# Editing a minibinder against IscA

The target was the Fe-S cluster assembly iron-binding protein IscA from Pseudonocardiaceae, possibly one domain of it: MTARRAPEGRTVLDIDETAISAIKELTDAAGVAPRGGLRIARTPDQRFDLSIAARPGGDDEVVTSEDGARVFLEPRAAEVLSEKVLDVRTDDDGRFHFGVYPKL

The starting design was an 81-residue minibinder: MSEEEEYLIRFRLDYKGKKGERKRAVGFLRRSKKNPNELTVTITDSDGNEIEEKIIRPAEDFGDLLSILFNAFRDYLKKLQ

This is the structural model for those sequences.
């Protein structure tokens, strides 16, 4: 039952085009656009701390979408989210549905 | 430091108020210890406003949890307009 598959080298979190508007909405509200971004940190206690930051932390991995939305990944968060895609769908009521799932 | 209250996700947004003043809103997503299908979102802001919302939903996936917290945050911010 156990599938043994080594993933192709490490890849950084991919920000799907659908997530761009959600990130930009937050960075605009915080007044940190265009250089700011969504910061994601993974605590040692395995919780998530998110914020809108004007700049990345010193060791953060920076992911930029083609339209300039930015995500700053604290090193532990970068590891946990490696080889994943972040996307966002908007339903008819305007609510956001985030997805974090493996790349293929 | 002292033990902090448990949470799954914390979200902090510093934003500008209507007069250009800086404000802060902080949201927490927690899971009930009594009922693991019950989630609680609390949002507080620098003006002293606070809301608490309970959601009965079997959500384990990070995307689902983020959706719950983010949409609660958006609804909260809309009420402040």
């Amino acid at each position: 039952m156990t599938a043994r598959r080594a993933p192709e080298g490490r890849t950084v979190l991919d920000i799907d085009e659908t997530a761009i508007s959600a990130i930009k909405e937050l960075t605009d509200a915080a007044g940190v656009a265009p250089r700011g971004g969504l910061r994601i940190a993974r605590t040692p206690d395995q919780r998530f701390d998110l914020s809108i930051a004007a700049r990345p932390g010193g060791d953060d991995e920076v992911v930029t979408s083609e339209d300039g939305a930015r995500v700053f990944l604290e090193p532990r968060a970068a590891e946990v989210l490696s080889e994943k895609v972040l996307d966002v769908r908007t339903d008819d009521d305007g609510r956001f549905h985030f997805g974090v799932y493996p790349k293929l | 430091m002292s033990e902090e209250e448990e949470y799954l996700i914390r979200f902090r947004l510093d934003y500008k108020g209507k007069k250009g003043e800086r404000k802060r809103a902080v949201g927490f997503l927690r899971r009930s210890k009594k009922n693991p299908n019950e989630l609680t979102v609390t949002i507080t802001d620098s003006d002293g406003n606070e809301i608490e919302e309970k959601i009965i939903r079997p959500a384990e996936d990070f995307g689902d949890l983020l959706s719950i917290l983010f949409n609660a945050f958006r609804d909260y911010l809309k009420k402040l307009q």

The site had two parts. The binder's first strand paired through backbone hydrogen bonds with the target strand running from Phe48 to Ile52. The binder's helix lay against target Phe96 and Phe98, reaching Glu25 and Leu26 on a target helix.

All structures and binding changes were predicted computationally, and none was confirmed by measurement.

## Trial 1: Y15A

Binder Tyr15, on the first strand, only grazed target Ala29 and Ala30. Y15A basically left predicted binding as it was and was not kept. Alanine grazed the same pair, suggesting that the ring contributed little in this design.

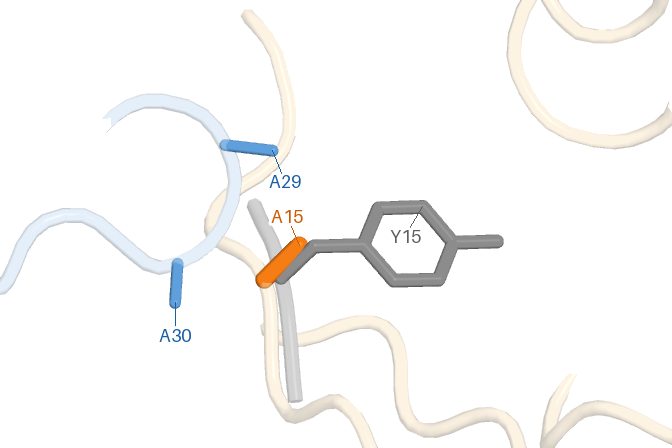
Y15A near target Ala29 and Ala30, with the old side chain gray, the new one orange and target residues blue. Each close-up shows one of several predicted models, with close polar atoms joined by dashes; the discussion ignores those that don't recur across predictions.

## Trial 2: L13K

Binder Leu13, on the same strand, rested against target Ala30 and Ile52. L13K was worth a look because it severely impaired predicted binding, and it was dropped. No reliable pose emerged, plausibly because a charged side chain suited this nonpolar patch poorly.

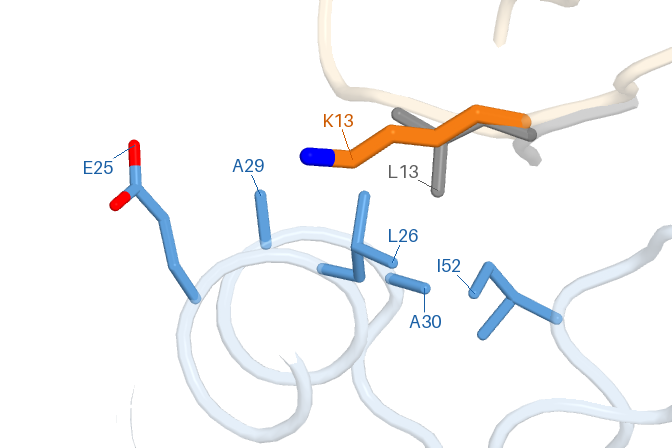
L13K with target Glu25, Leu26, Ala29, Ala30 and Ile52.

## Trial 3: L77F

Leu77, in the binder's helix, had no consistent target contact. With L77F in place, predicted binding was stronger than for the best design so far, and the edit was kept. Phenylalanine made no consistent contact either, and binder Arg12 lost a backbone hydrogen bond to target Ile52, so the contacts did not explain the gain.

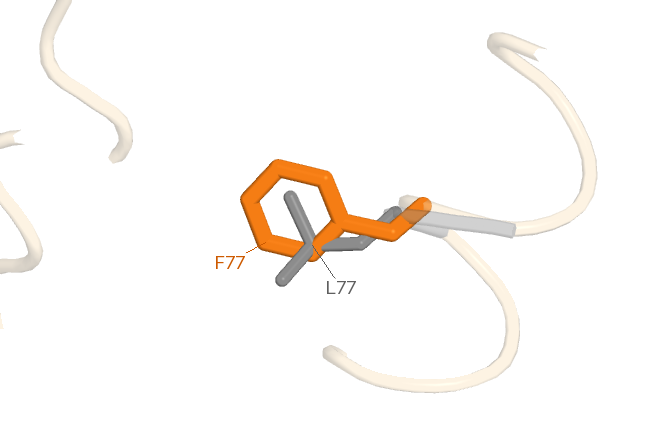
L77F, with no target residue close enough to draw.

## Trial 4: F11L

Binder Phe11, on the first strand, packed against target Leu50, Ser51 and Ile52. After F11L, the binder showed a gain in predicted affinity, and the edit was carried forward.

Leucine still touched target Leu50 and Ser51. Binder Ile9 and Phe62 gained contact with target Leu50 as binder Phe70 lost it, and Phe62 also reached target Ile40. The smaller hydrophobic side chain may have let its neighbors settle closer.

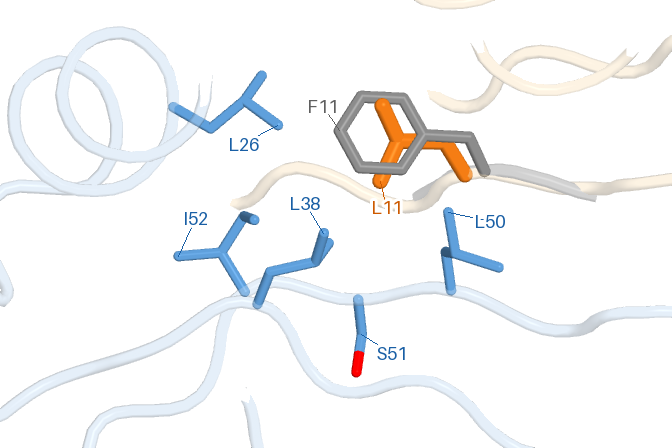
F11L with target Leu26, Leu38, Leu50, Ser51 and Ile52.

## Trial 5: Y7H + N71I

Tyr7, in the binder's opening loop, lay against target Arg47 and Asp49 and hydrogen-bonded to the latter. Asn71, in the binder's helix, touched target Arg95 and hydrogen-bonded to the backbone of target Phe96.

Y7H + N71I read as a large loss for predicted binding and was discarded. The binder could not be placed reliably. Either hydrogen bond may have mattered, but neither edit was tried alone.

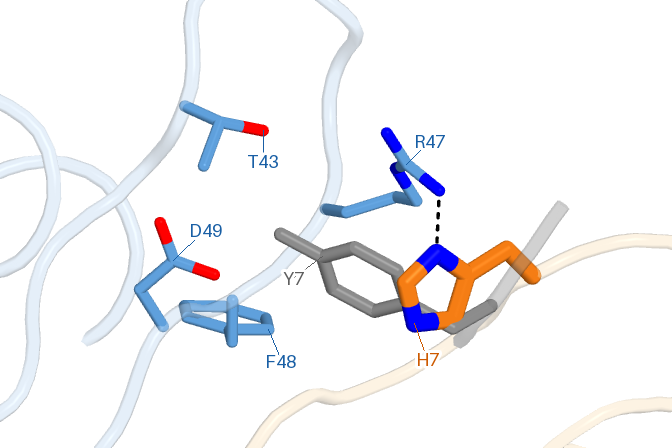
Y7H with target Thr43, Arg47, Phe48 and Asp49.

## Trial 6: E5K

Glu5, in the binder's opening loop, hydrogen-bonded through its backbone to target Arg47. E5K left computed binding essentially unchanged and was not adopted. Lysine kept the bond, as a backbone interaction would allow.

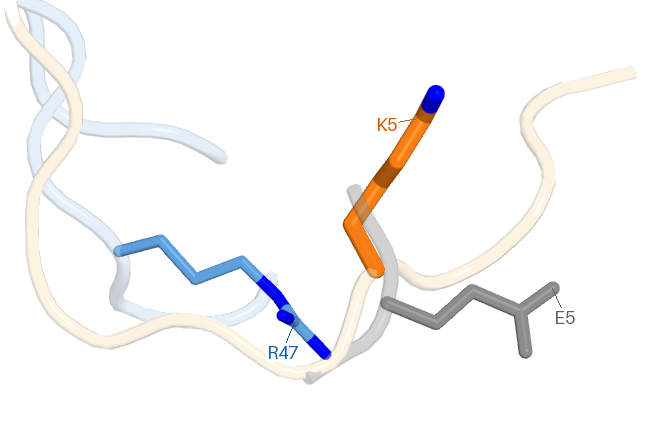
E5K with target Arg47.

## Trial 7: G63L

Gly63, in the binder's helix, lightly brushed target Phe98 and Val100. G63L was notable for sharply impairing predicted binding and was dropped.

Leucine packed against target Leu86, Phe98, Gly99 and Val100, but binder Phe62 lost target Val100 and binder Phe70 lost target Glu25. The added bulk probably disturbed the seating of the helix, despite the new contacts.

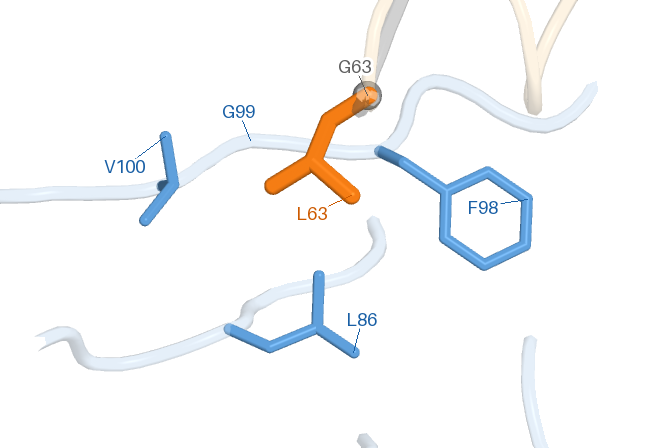
G63L with target Leu86, Phe98, Gly99 and Val100.

## Trial 8: K19D

Lys19 sat in a binder loop without lasting target contact. With K19D in place, predicted binding was about the same as for the best design so far, which was retained. Aspartate also stayed off the interface, likely explaining why the charge reversal mattered little.

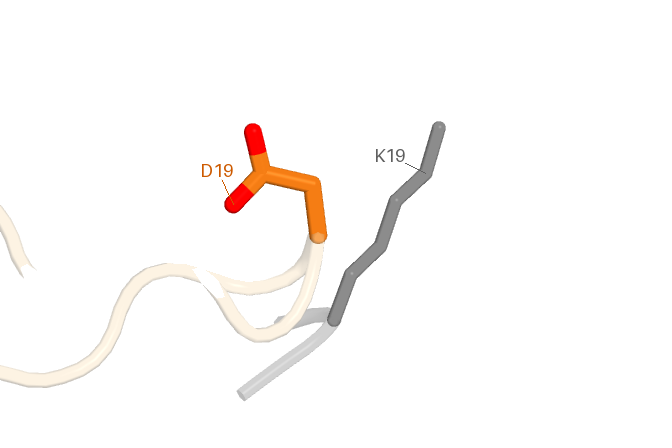
K19D, with no target residue near enough to show.

## Trial 9: D64E + R74I

Both positions lay in the binder's helix. Asp64 skimmed target Phe98. Arg74 packed against target Glu25 and Phe96, formed a salt bridge with that glutamate and hydrogen-bonded to the backbone of target Gly94. After D64E + R74I, the binder gained predicted affinity, and both edits were kept.

Glu64 still only skimmed target Phe98, while Ile74 gave up the polar bonds and packed against target Leu26 and Phe96. Target Ala29 gained packing from binder Tyr15 and a backbone hydrogen bond with binder Lys16. Binder Leu66 reached target Leu50, although binder Ile9, Leu13 and Phe62 lost some packing. Isoleucine may have fitted the hydrophobic surface better, but its effect was not separated from that of D64E.

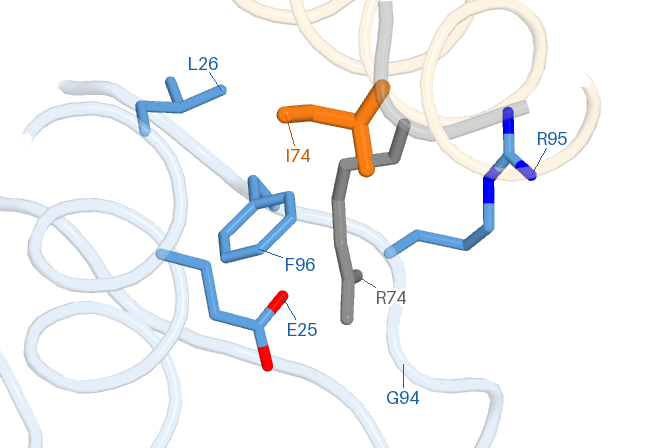
R74I with target Glu25, Leu26, Gly94, Arg95 and Phe96.

## Trial 10: L13I + I43L

Binder Leu13 now rested on target Ile52, while Ile43, on the binder's third strand, had no stable target contact. L13I + I43L amounted to a large predicted loss for binding and was rejected.

Ile13 touched target Leu26 as well as Ile52, but binder Tyr15 and Lys16 lost target Ala29, and binder Ile74 lost target Leu26. Altered packing against the target helix was a possible cause, though this trial alone could not separate the edits.

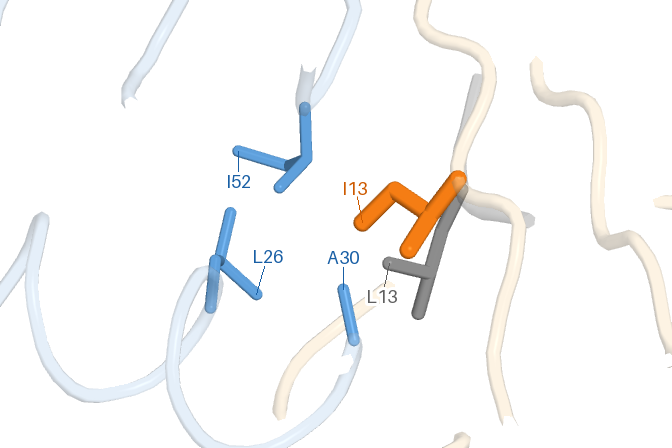
L13I with target Leu26, Ala30 and Ile52.

## Trial 11: I9M

Binder Ile9, on the first strand, leaned on target Phe48. What I9M did was reduce predicted binding, and it was not kept. Methionine additionally reached target Leu50, but binder Leu66 lost that residue, and the contacts with target Ala29 disappeared. The longer side chain may have competed with existing packing.

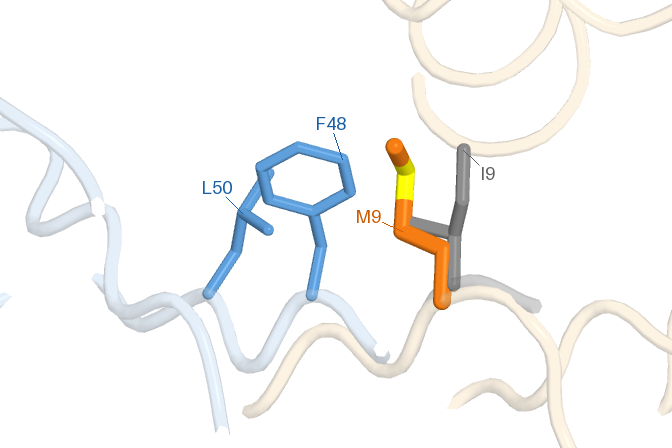
I9M with target Phe48 and Leu50.

## Trial 12: E5K

E5K was tried again, now with D64E + R74I present and the backbone of binder Glu5 still bonded to target Arg47. The edit deserved attention because this time it greatly impaired predicted binding, and it was dropped.

Lysine kept the bond, while binder Phe77 lost a contact it had acquired with target Leu26. Repulsion from target Arg47 was conceivable, but neither that nor the contacts clearly explained the difference from trial 6.

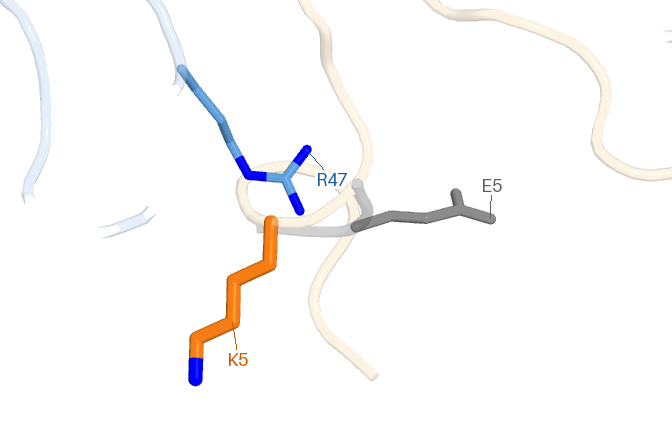
E5K beside target Arg47.

## Trial 13: E5K + I9M

Binder Glu5 had its backbone bond to target Arg47, and binder Ile9 touched target Phe48. With E5K + I9M in place, modelled binding was weaker than for the best design so far, and neither edit was kept.

Lys5 scarcely reached target Arg47. Met9 touched target Phe48 and Leu50, while binder Leu66 again lost the latter and the target Ala29 contacts vanished. This resembled I9M alone, leaving unexplained why the pair fared less badly than E5K alone.

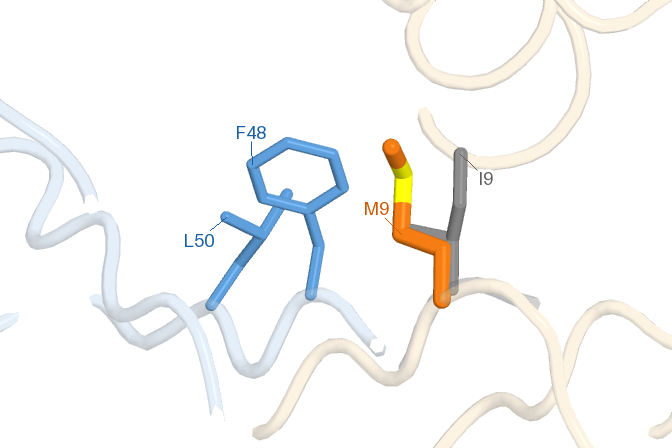
I9M beside target Phe48 and Leu50.

## Trial 14: L13I

Binder Leu13, which touched target Ile52, was now edited by itself. After L13I, the binder showed a large loss in predicted affinity, so leucine stayed.

Isoleucine again added target Leu26. Binder Tyr15 shifted from target Ala29 to Ala30, binder Lys16 lost its backbone bond, and binder Leu66 lost target Leu50. I43L was therefore not needed for a large loss. Branching nearer the backbone probably fitted poorly, suggesting that shape mattered here alongside hydrophobicity.

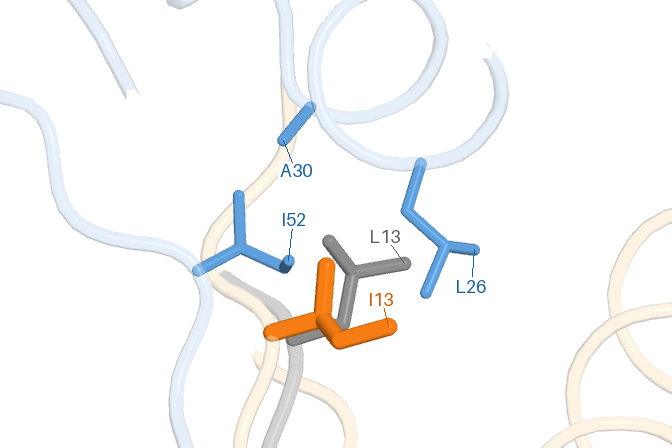
L13I beside target Leu26, Ala30 and Ile52.

## Trial 15: M1S

Met1, at the binder's N-terminus, made no persistent target contact. M1S registered as a large loss for computed binding and was discarded. Serine made no persistent contact either, yet binder Tyr15 lost target Ala29 and binder Phe77 lost target Leu26. The contacts offered no direct explanation.

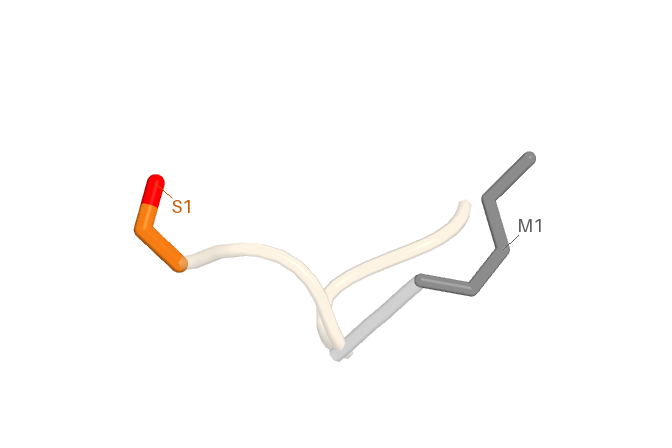
M1S, with the old binder laid onto the new pose and no target residue close enough to draw.

## Trial 16: R10L

Binder Arg10, on the first strand, paired its backbone with target Phe48 and Leu50 and formed a salt bridge with target Asp49. R10L cut predicted binding steeply and was rejected.

Leucine preserved the backbone bonds and touched target Asp49, but could not complement its charge, a likely cause of the loss. Binder Ile9 also lost target Phe48, and the target Ala29 contacts disappeared.

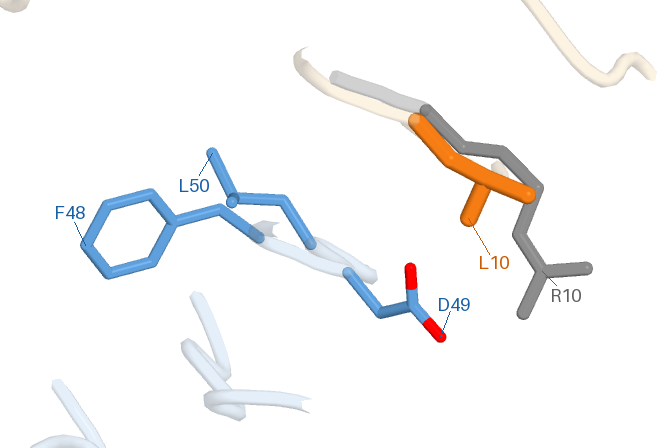
R10L with target Phe48, Asp49 and Leu50.

## Trial 17: Y7Q

Binder Tyr7 lay against target Arg47 and hydrogen-bonded to target Asp49. Y7Q was worth noting because it strongly impaired predicted binding, and it was not kept.

Glutamine still touched target Arg47 but missed the bond to Asp49. Binder Glu5 lost its backbone bond, and the target Ala29 contacts went too. Tyrosine's rigid ring and hydroxyl may have anchored the loop, which would also fit trial 5.

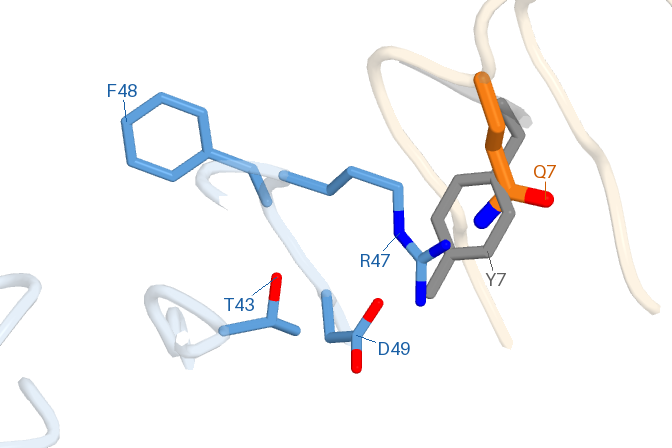
Y7Q with target Thr43, Arg47, Phe48 and Asp49.

## Final design: F11L + D64E + R74I + L77F

The best design overall came from trial 9: MSEEEEYLIRLRLDYKGKKGERKRAVGFLRRSKKNPNELTVTITDSDGNEIEEKIIRPAEDFGELLSILFNAFIDYFKKLQ

It was predicted to bind far better than the start, with a confidently modelled interface. In that model, binder Phe77 packed against target Leu26 and Ala29, and binder Asp75 formed a salt bridge with target Arg95.

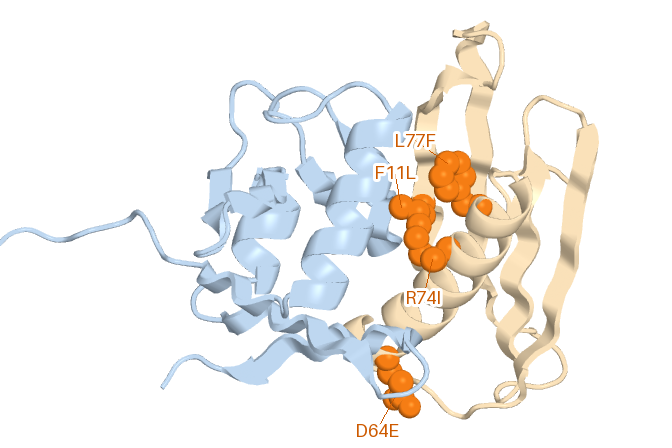
The whole final complex, with the target pale blue, the binder pale orange and side chains that differ from the start as orange spheres.

## What this target wanted from a binder

The predictions favored a binder strand whose backbone at positions 8, 10 and 12 paired with target Phe48, Leu50 and Ile52. Target Asp49 was best met by tyrosine at binder position 7 and positively charged arginine at 10. The strand's hydrophobic positions were selective about shape, preferring isoleucine at 9 and leucine at 11 and 13.

On the binder's helix, the favored design used hydrophobic Phe62, Leu66, Phe70, Ile74 and Phe77 to cover target Leu26, Phe48, Leu50, Phe96 and Phe98, with Ile74 introduced only alongside Glu64. Polar binder Ser67 and Asn71 bonded to the target backbone.

The predictions argued against bulk at binder position 63, lysine or isoleucine at 13, methionine at 9 and removing the partners of target Asp49. They also favored keeping binder Met1 and Glu5, for unclear reasons. Added contacts did not guarantee better predicted binding, and losing the contacts with target Ala29 repeatedly accompanied a predicted decline.